# Substitutions in a minibinder against the transcriptional regulatory protein LiaR

Target, LiaR: MTVRVLLVDDEELVRTGLRAVIGAEPDLEVVGEAVDGAEVVGLVRRLRPDVVLMDVRMPAVDGITATRELLRRPDPPRVLVLTTFGHDRYVYDALRAGATGFLLKRTPPRDIVRAVHTVVTGESLLFPAAVRELVAGFAGDGGDRLAGAGLTAREGDVLRLVARGLSNAEIAAELHLGVETIKTHVAGVLAKTGSRDRTQAVVAAYESGFVDPRFPAG

Starting binder: SHGMTKAQREERMAFLRELAIKLWNLYRPVKMLFFAGDLPKMSAEEFEEFKKKVYAALRAIKKELKELA

The two are predicted to dock like this:
């Protein structure tokens, strides 16, 4: 099954490089390109990509605004934000807007391909230490955002391990359960927290206070 | 051009540095893949054009950063 990718960046040379890297992979296909966030919703509707590689800074409509608009629609694609890594407020705002993850400026070509596959499968976080650091560093006092979510005790255990950055296989090993059982619990956590993906569940856990942002796991 | 505020100058410099990093981070891996034979869809002419444009862009960024400093 070929993963369909939309490239969104206002720099022609960046798009040329990304097209070359992604096009080298037989199971990935660049199905379209946009130069600004203003085009993205229409292109996503027409092309129905699986993944959008979304630059943050663009002239008319930035990548954060475009990400937010995509996620308000039914069946949105996964969004990977392209940016500078670190304590970048723009990356955190993109994660809050619903982005599945981000790619660093130094991301090697093989890691770009891996990142696309990681966000499509959803069985682990992309760059879990970086996601935890950003969310813990920028999460405010969210109060009881998970209050009333109805998590079971086991789902709470699973959410804590997801927030620590463990994959389904690692959680299965930790809890002495089968991987299929963990997938079921993760699906329940996503459903009950209103999270579209693993990254959004981590954001919810930190912002609700379910995990203490001042003393992140590890 | 007319004078920029300090904030406008700093924002432009940050953008230029970010763009230079993006271009370099894409050029080096594309080059490595091309010479390894892992980019069969990119001709030698296409690679040379990409290389020329990337180096020209990096030189222009360096010049503008010096002028803004």

All structures and binding outcomes here are computed predictions, not measurements.

1. The first candidate changes leucine 19 to isoleucine in the first helix of the starting binder, which is the initial incumbent. Leu19 rests against target Glu11. With isoleucine in place, predicted binding falls, and the substitution is not kept. The candidate cannot be placed reliably on the target, so its contacts are unknown. Isoleucine branches close to the backbone, which may suit this helical position less well than leucine does.

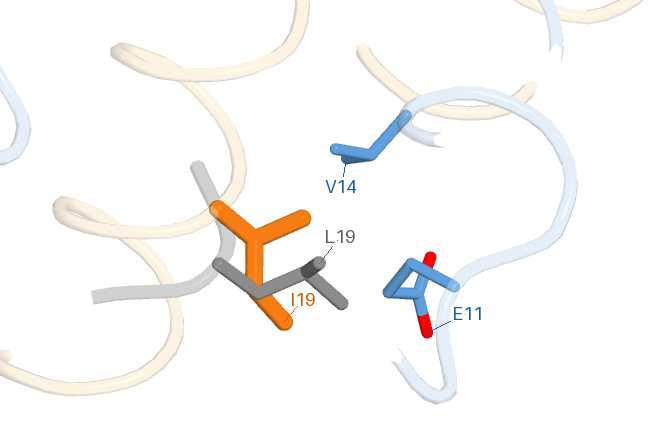
Binder leucine 19 to isoleucine, with the old side chain in gray, the new one in orange, and target Glu11 and Val14 in blue. Here and below, any dashes link polar atoms that lie close in one sampled model; the text counts only contacts that most of the models share.

2. This candidate changes leucine 39 to valine in the loop between the binder's helices, where Leu39 contacts target Ala20. Predicted affinity after the substitution stands below that of the incumbent, so Leu39 stays. No dependable bound arrangement emerges. One possibility is that the shorter valine cannot reach the small alanine side chain.

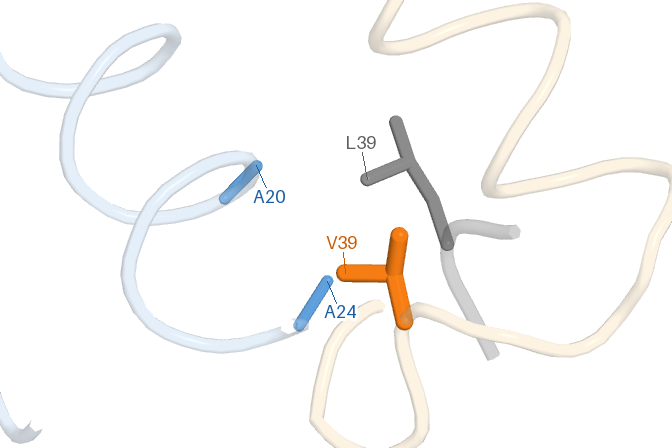
Binder leucine 39 to valine, shown with target Ala20 and Ala24.

3. Leucine 33 to tyrosine alters a residue of the binder's first helix that lies against target Val21. The tyrosine variant is predicted to bind less tightly than the incumbent and is set aside. Its position on the target is uncertain, but a large ring with a polar hydroxyl may fit poorly where leucine meets a nonpolar side chain.

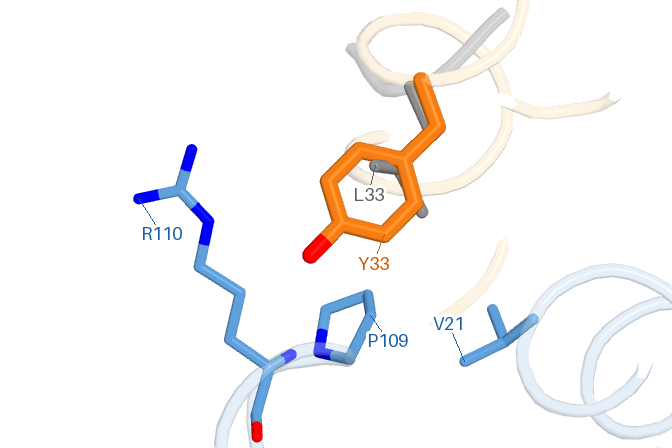
Binder leucine 33 to tyrosine, shown with target Val21, Pro109 and Arg110.

4. The next substitution is leucine 26 to tyrosine, also in the binder's first helix. Leu26 sits against Val14, Gly17 and Leu18, a nonpolar patch on a target helix. Should tyrosine be adopted, the target is expected to be held more weakly, so the incumbent stands. The modeled complex is too uncertain to show new contacts. The rigid ring plausibly matches this patch less well than leucine.

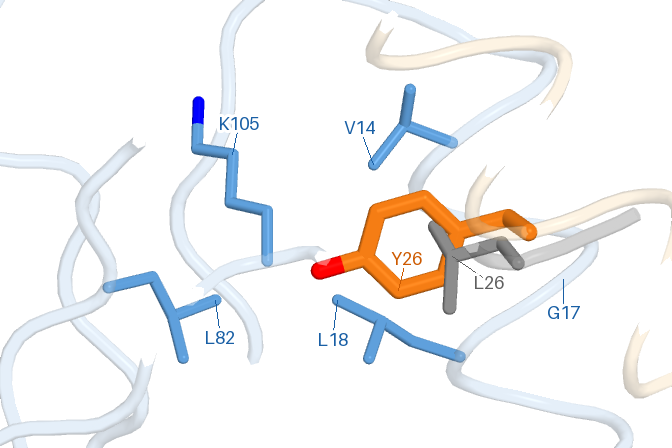
Binder leucine 26 to tyrosine, shown with target Val14, Gly17, Leu18, Leu82 and Lys105.

5. Alanine 57 to valine enlarges a residue of the binder's second helix that only grazes target Leu13. After this substitution, the computed affinity is lower, and the starting binder remains the incumbent. There is no trustworthy structure to explain the result. Valine favors helices less than alanine does, and its bulk near the backbone may be awkward here.

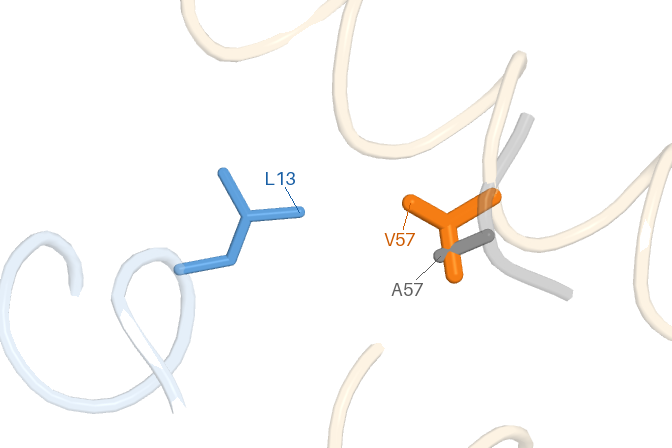
Binder alanine 57 to valine, shown with target Leu13.

6. This candidate changes proline 29 to tyrosine in the binder's first helix, where Pro29 contacts target Pro109. The substitution leaves the predicted hold on the target far tighter, and the candidate becomes the incumbent. Tyr29 keeps the contact with Pro109 and also reaches target Val21 and Arg110. The ring probably helps by spanning two helical segments of the target. Removing proline also restores a backbone hydrogen-bond donor, which may steady the binder helix, and the two effects cannot be separated here.

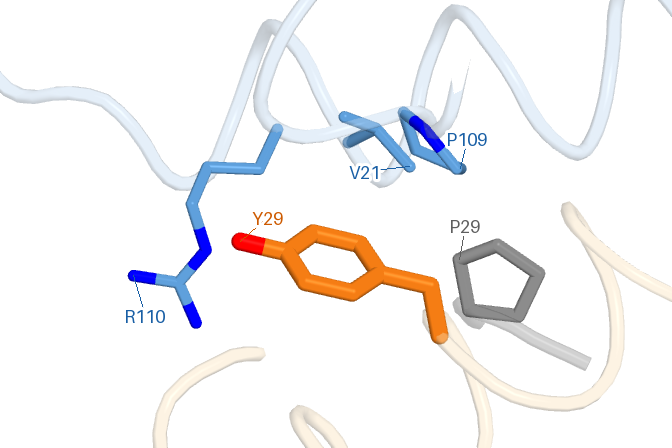
Binder proline 29 to tyrosine, shown with target Val21, Pro109 and Arg110.

7. On the binder that now carries Tyr29, the next substitution is leucine 33 to phenylalanine. Here Leu33 makes only light contact with target Val21 and Ala24. With phenylalanine in place, predicted binding falls sharply, and Leu33 is retained. The candidate has no reliable placement on the target. Since tyrosine also loses ground at this position, ring bulk is a likelier cause than the hydroxyl.

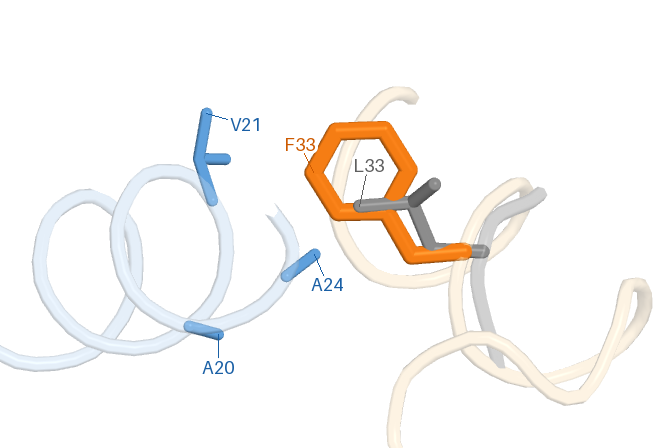
Binder leucine 33 to phenylalanine, overlaid on the earlier design's pose, with target Ala20, Val21 and Ala24.

8. Leucine 26 to phenylalanine replaces a binder side chain that now touches target Pro109 as well as Val14, Gly17 and Leu18. Modeled affinity after the substitution stands far below that of the incumbent, which is kept. The new contacts cannot be established. Phenylalanine is as nonpolar as leucine, so the loss suggests that shape matters at this patch.

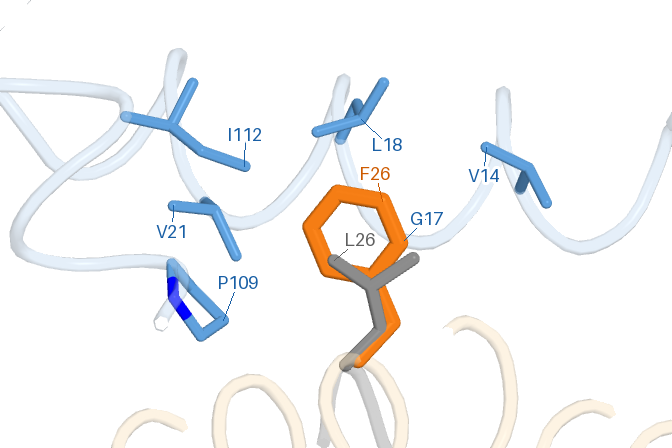
Binder leucine 26 to phenylalanine, overlaid on the earlier design's pose, with target Val14, Gly17, Leu18, Val21, Pro109 and Ile112.

9. Leucine 19 to valine shortens the binder residue that lies against target Glu11. The valine variant is predicted to bind far less tightly than the incumbent and is dropped. Val19 hardly reaches Glu11. Valine and isoleucine both branch at the beta carbon and both fare worse than leucine, so this position may depend on leucine's shape, its stronger preference for helices, or both.

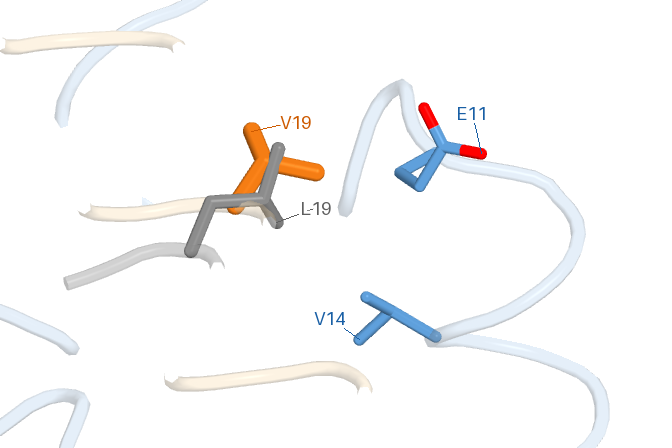
Binder leucine 19 to valine, shown with target Glu11 and Val14.

10. This candidate changes alanine 57 to lysine, at the binder position that brushes target Leu13. Should lysine be adopted, the target is expected to be held more tightly, and the candidate becomes the incumbent, carrying Tyr29 and Lys57. Lys57 lies along Leu13 and forms a salt bridge with target Glu11. Its long, flexible chain probably suits the site by offering hydrocarbon to the leucine and a positive charge to the acid, a combination valine cannot supply.

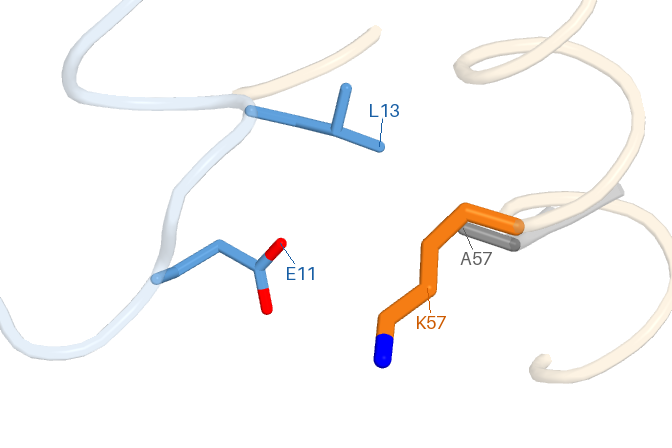
Binder alanine 57 to lysine, shown with target Glu11 and Leu13.

11. Leucine 26 to tyrosine is now tested in the binder with Tyr29 and Lys57, where Leu26 contacts target Val14, Gly17, Leu18 and Pro109. After the substitution, the predicted affinity is lower, so Leu26 stays. Tyr26 keeps Val14, Leu18 and Pro109 and reaches target Ile112, but loses Gly17. Elsewhere, binder Leu23 parts from target Val14, and binder Lys22 comes close to the like-charged target Lys105. The ring seems to be accommodated at its neighbors' expense, consistent with the earlier aromatic substitutions here.

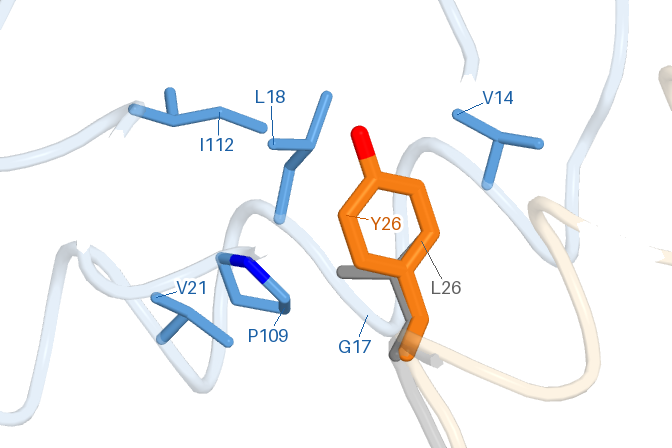
Binder leucine 26 to tyrosine, shown with target Val14, Gly17, Leu18, Val21, Pro109 and Ile112.

12. Lysine 22 to threonine replaces a residue of the binder's first helix that forms a salt bridge with target Asp9 and touches target Val14. The substitution leaves the modeled hold on the target tighter, and Thr22 joins Tyr29 and Lys57 in the incumbent. Thr22 rests against target Lys105 and hydrogen-bonds to the backbone of target Arg106, both in a loop. Binder Phe15 gains contact with target Thr84, binder Glu18 meets target Phe85, and binder Lys53 forms a salt bridge with target Glu12. Binder Leu23 loses target Val14, and binder Lys57 loses its bridge to target Glu11. A small, neutral side chain may let the helix settle against the target's loops without bringing a positive charge near Lys105, apparently outweighing the lost contacts.

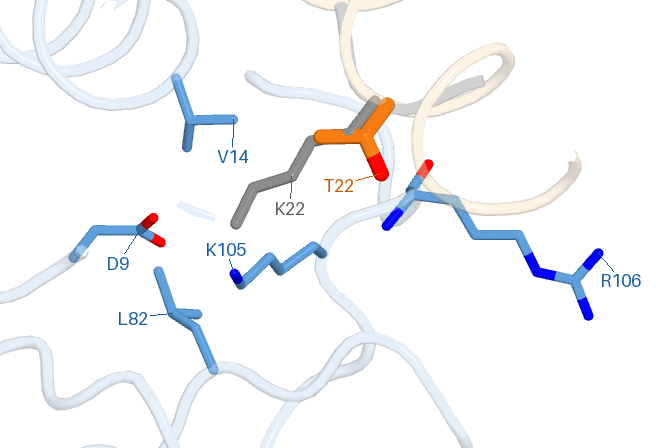
Binder lysine 22 to threonine, shown with target Asp9, Val14, Leu82, Lys105 and Arg106.

13. This candidate changes phenylalanine 50 to serine in the binder's second helix, where Phe50 covers target Leu13, Thr16 and Gly17. With serine in place, predicted binding stays about level, and the incumbent is unchanged. Ser50 only skims Thr16. Binder Leu23 regains target Val14, while binder Val30 loses target Gly17. The contacts do not readily explain why removing the ring costs so little.

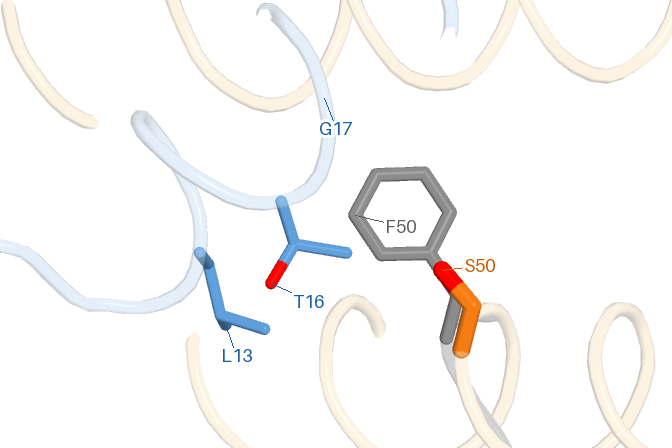
Binder phenylalanine 50 to serine, shown with target Leu13, Thr16 and Gly17.

14. Alanine 14 to arginine lengthens a residue of the binder's first helix that touches Phe85 in a target loop. Computed affinity after the substitution stands roughly level with that of the incumbent, so Ala14 remains. Arg14 also lies against Phe85 and finds no new partner, which may be why the added length and charge make little difference.

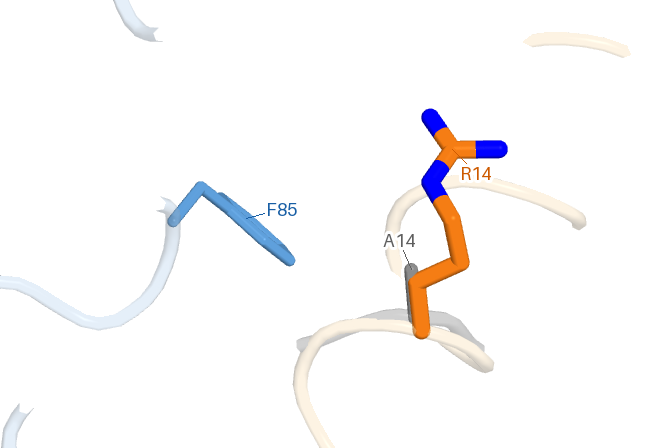
Binder alanine 14 to arginine, shown with target Phe85.

15. Phenylalanine 50 to tyrosine adds a hydroxyl to the binder ring that lies over target Leu13, Thr16 and Gly17. The tyrosine variant is predicted to bind about as tightly as the incumbent and is not carried forward. Tyr50 touches the same residues. Together with the serine result, this suggests a tolerant position.

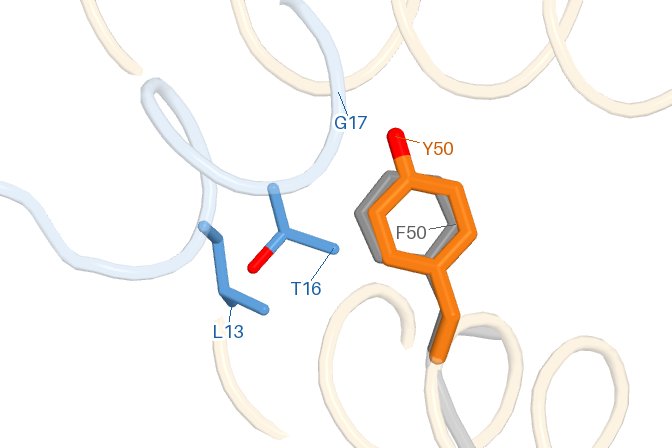
Binder phenylalanine 50 to tyrosine, shown with target Leu13, Thr16 and Gly17.

The best design overall is candidate 12, which combines proline 29 to tyrosine, alanine 57 to lysine and lysine 22 to threonine. It is predicted to bind far more tightly than the starting binder, and its interface is modeled with confidence.

Final binder: SHGMTKAQREERMAFLRELAITLWNLYRYVKMLFFAGDLPKMSAEEFEEFKKKVYAKLRAIKKELKELA

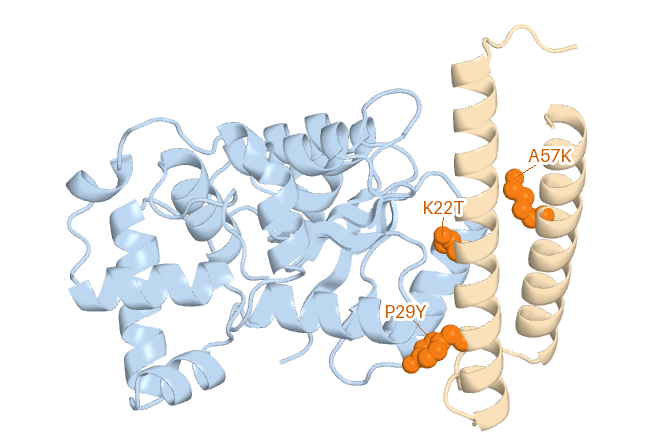
The whole final complex, with the target in pale blue, the binder in pale orange, and the substituted side chains Thr22, Tyr29 and Lys57 as orange spheres.

The predictions favor a binder that covers the largely nonpolar face of the LiaR helix from Leu13 to Ala24 and also reaches the neighboring loops. On that face, they favor leucine at binder position 26, against target Val14, Gly17 and Leu18, and tyrosine at position 29, spanning target Val21, Pro109 and Arg110. At binder position 22, small, neutral threonine is preferred to lysine beside target Lys105 and Arg106. At position 57, a long lysine is preferred beside target Leu13, although its salt bridge does not persist in the final model. That model also has salt bridges from binder Glu11, Glu18 and Lys53 to target Arg57, Arg106 and Glu12, respectively, none of them tested by substitution.

Binder positions 14 and 50 tolerate the replacements tried. The predictions favor keeping leucine at binder positions 19, 26, 33 and 39, and avoiding aromatic rings at 26 and 33, isoleucine or valine at 19, and valine at 39 and 57.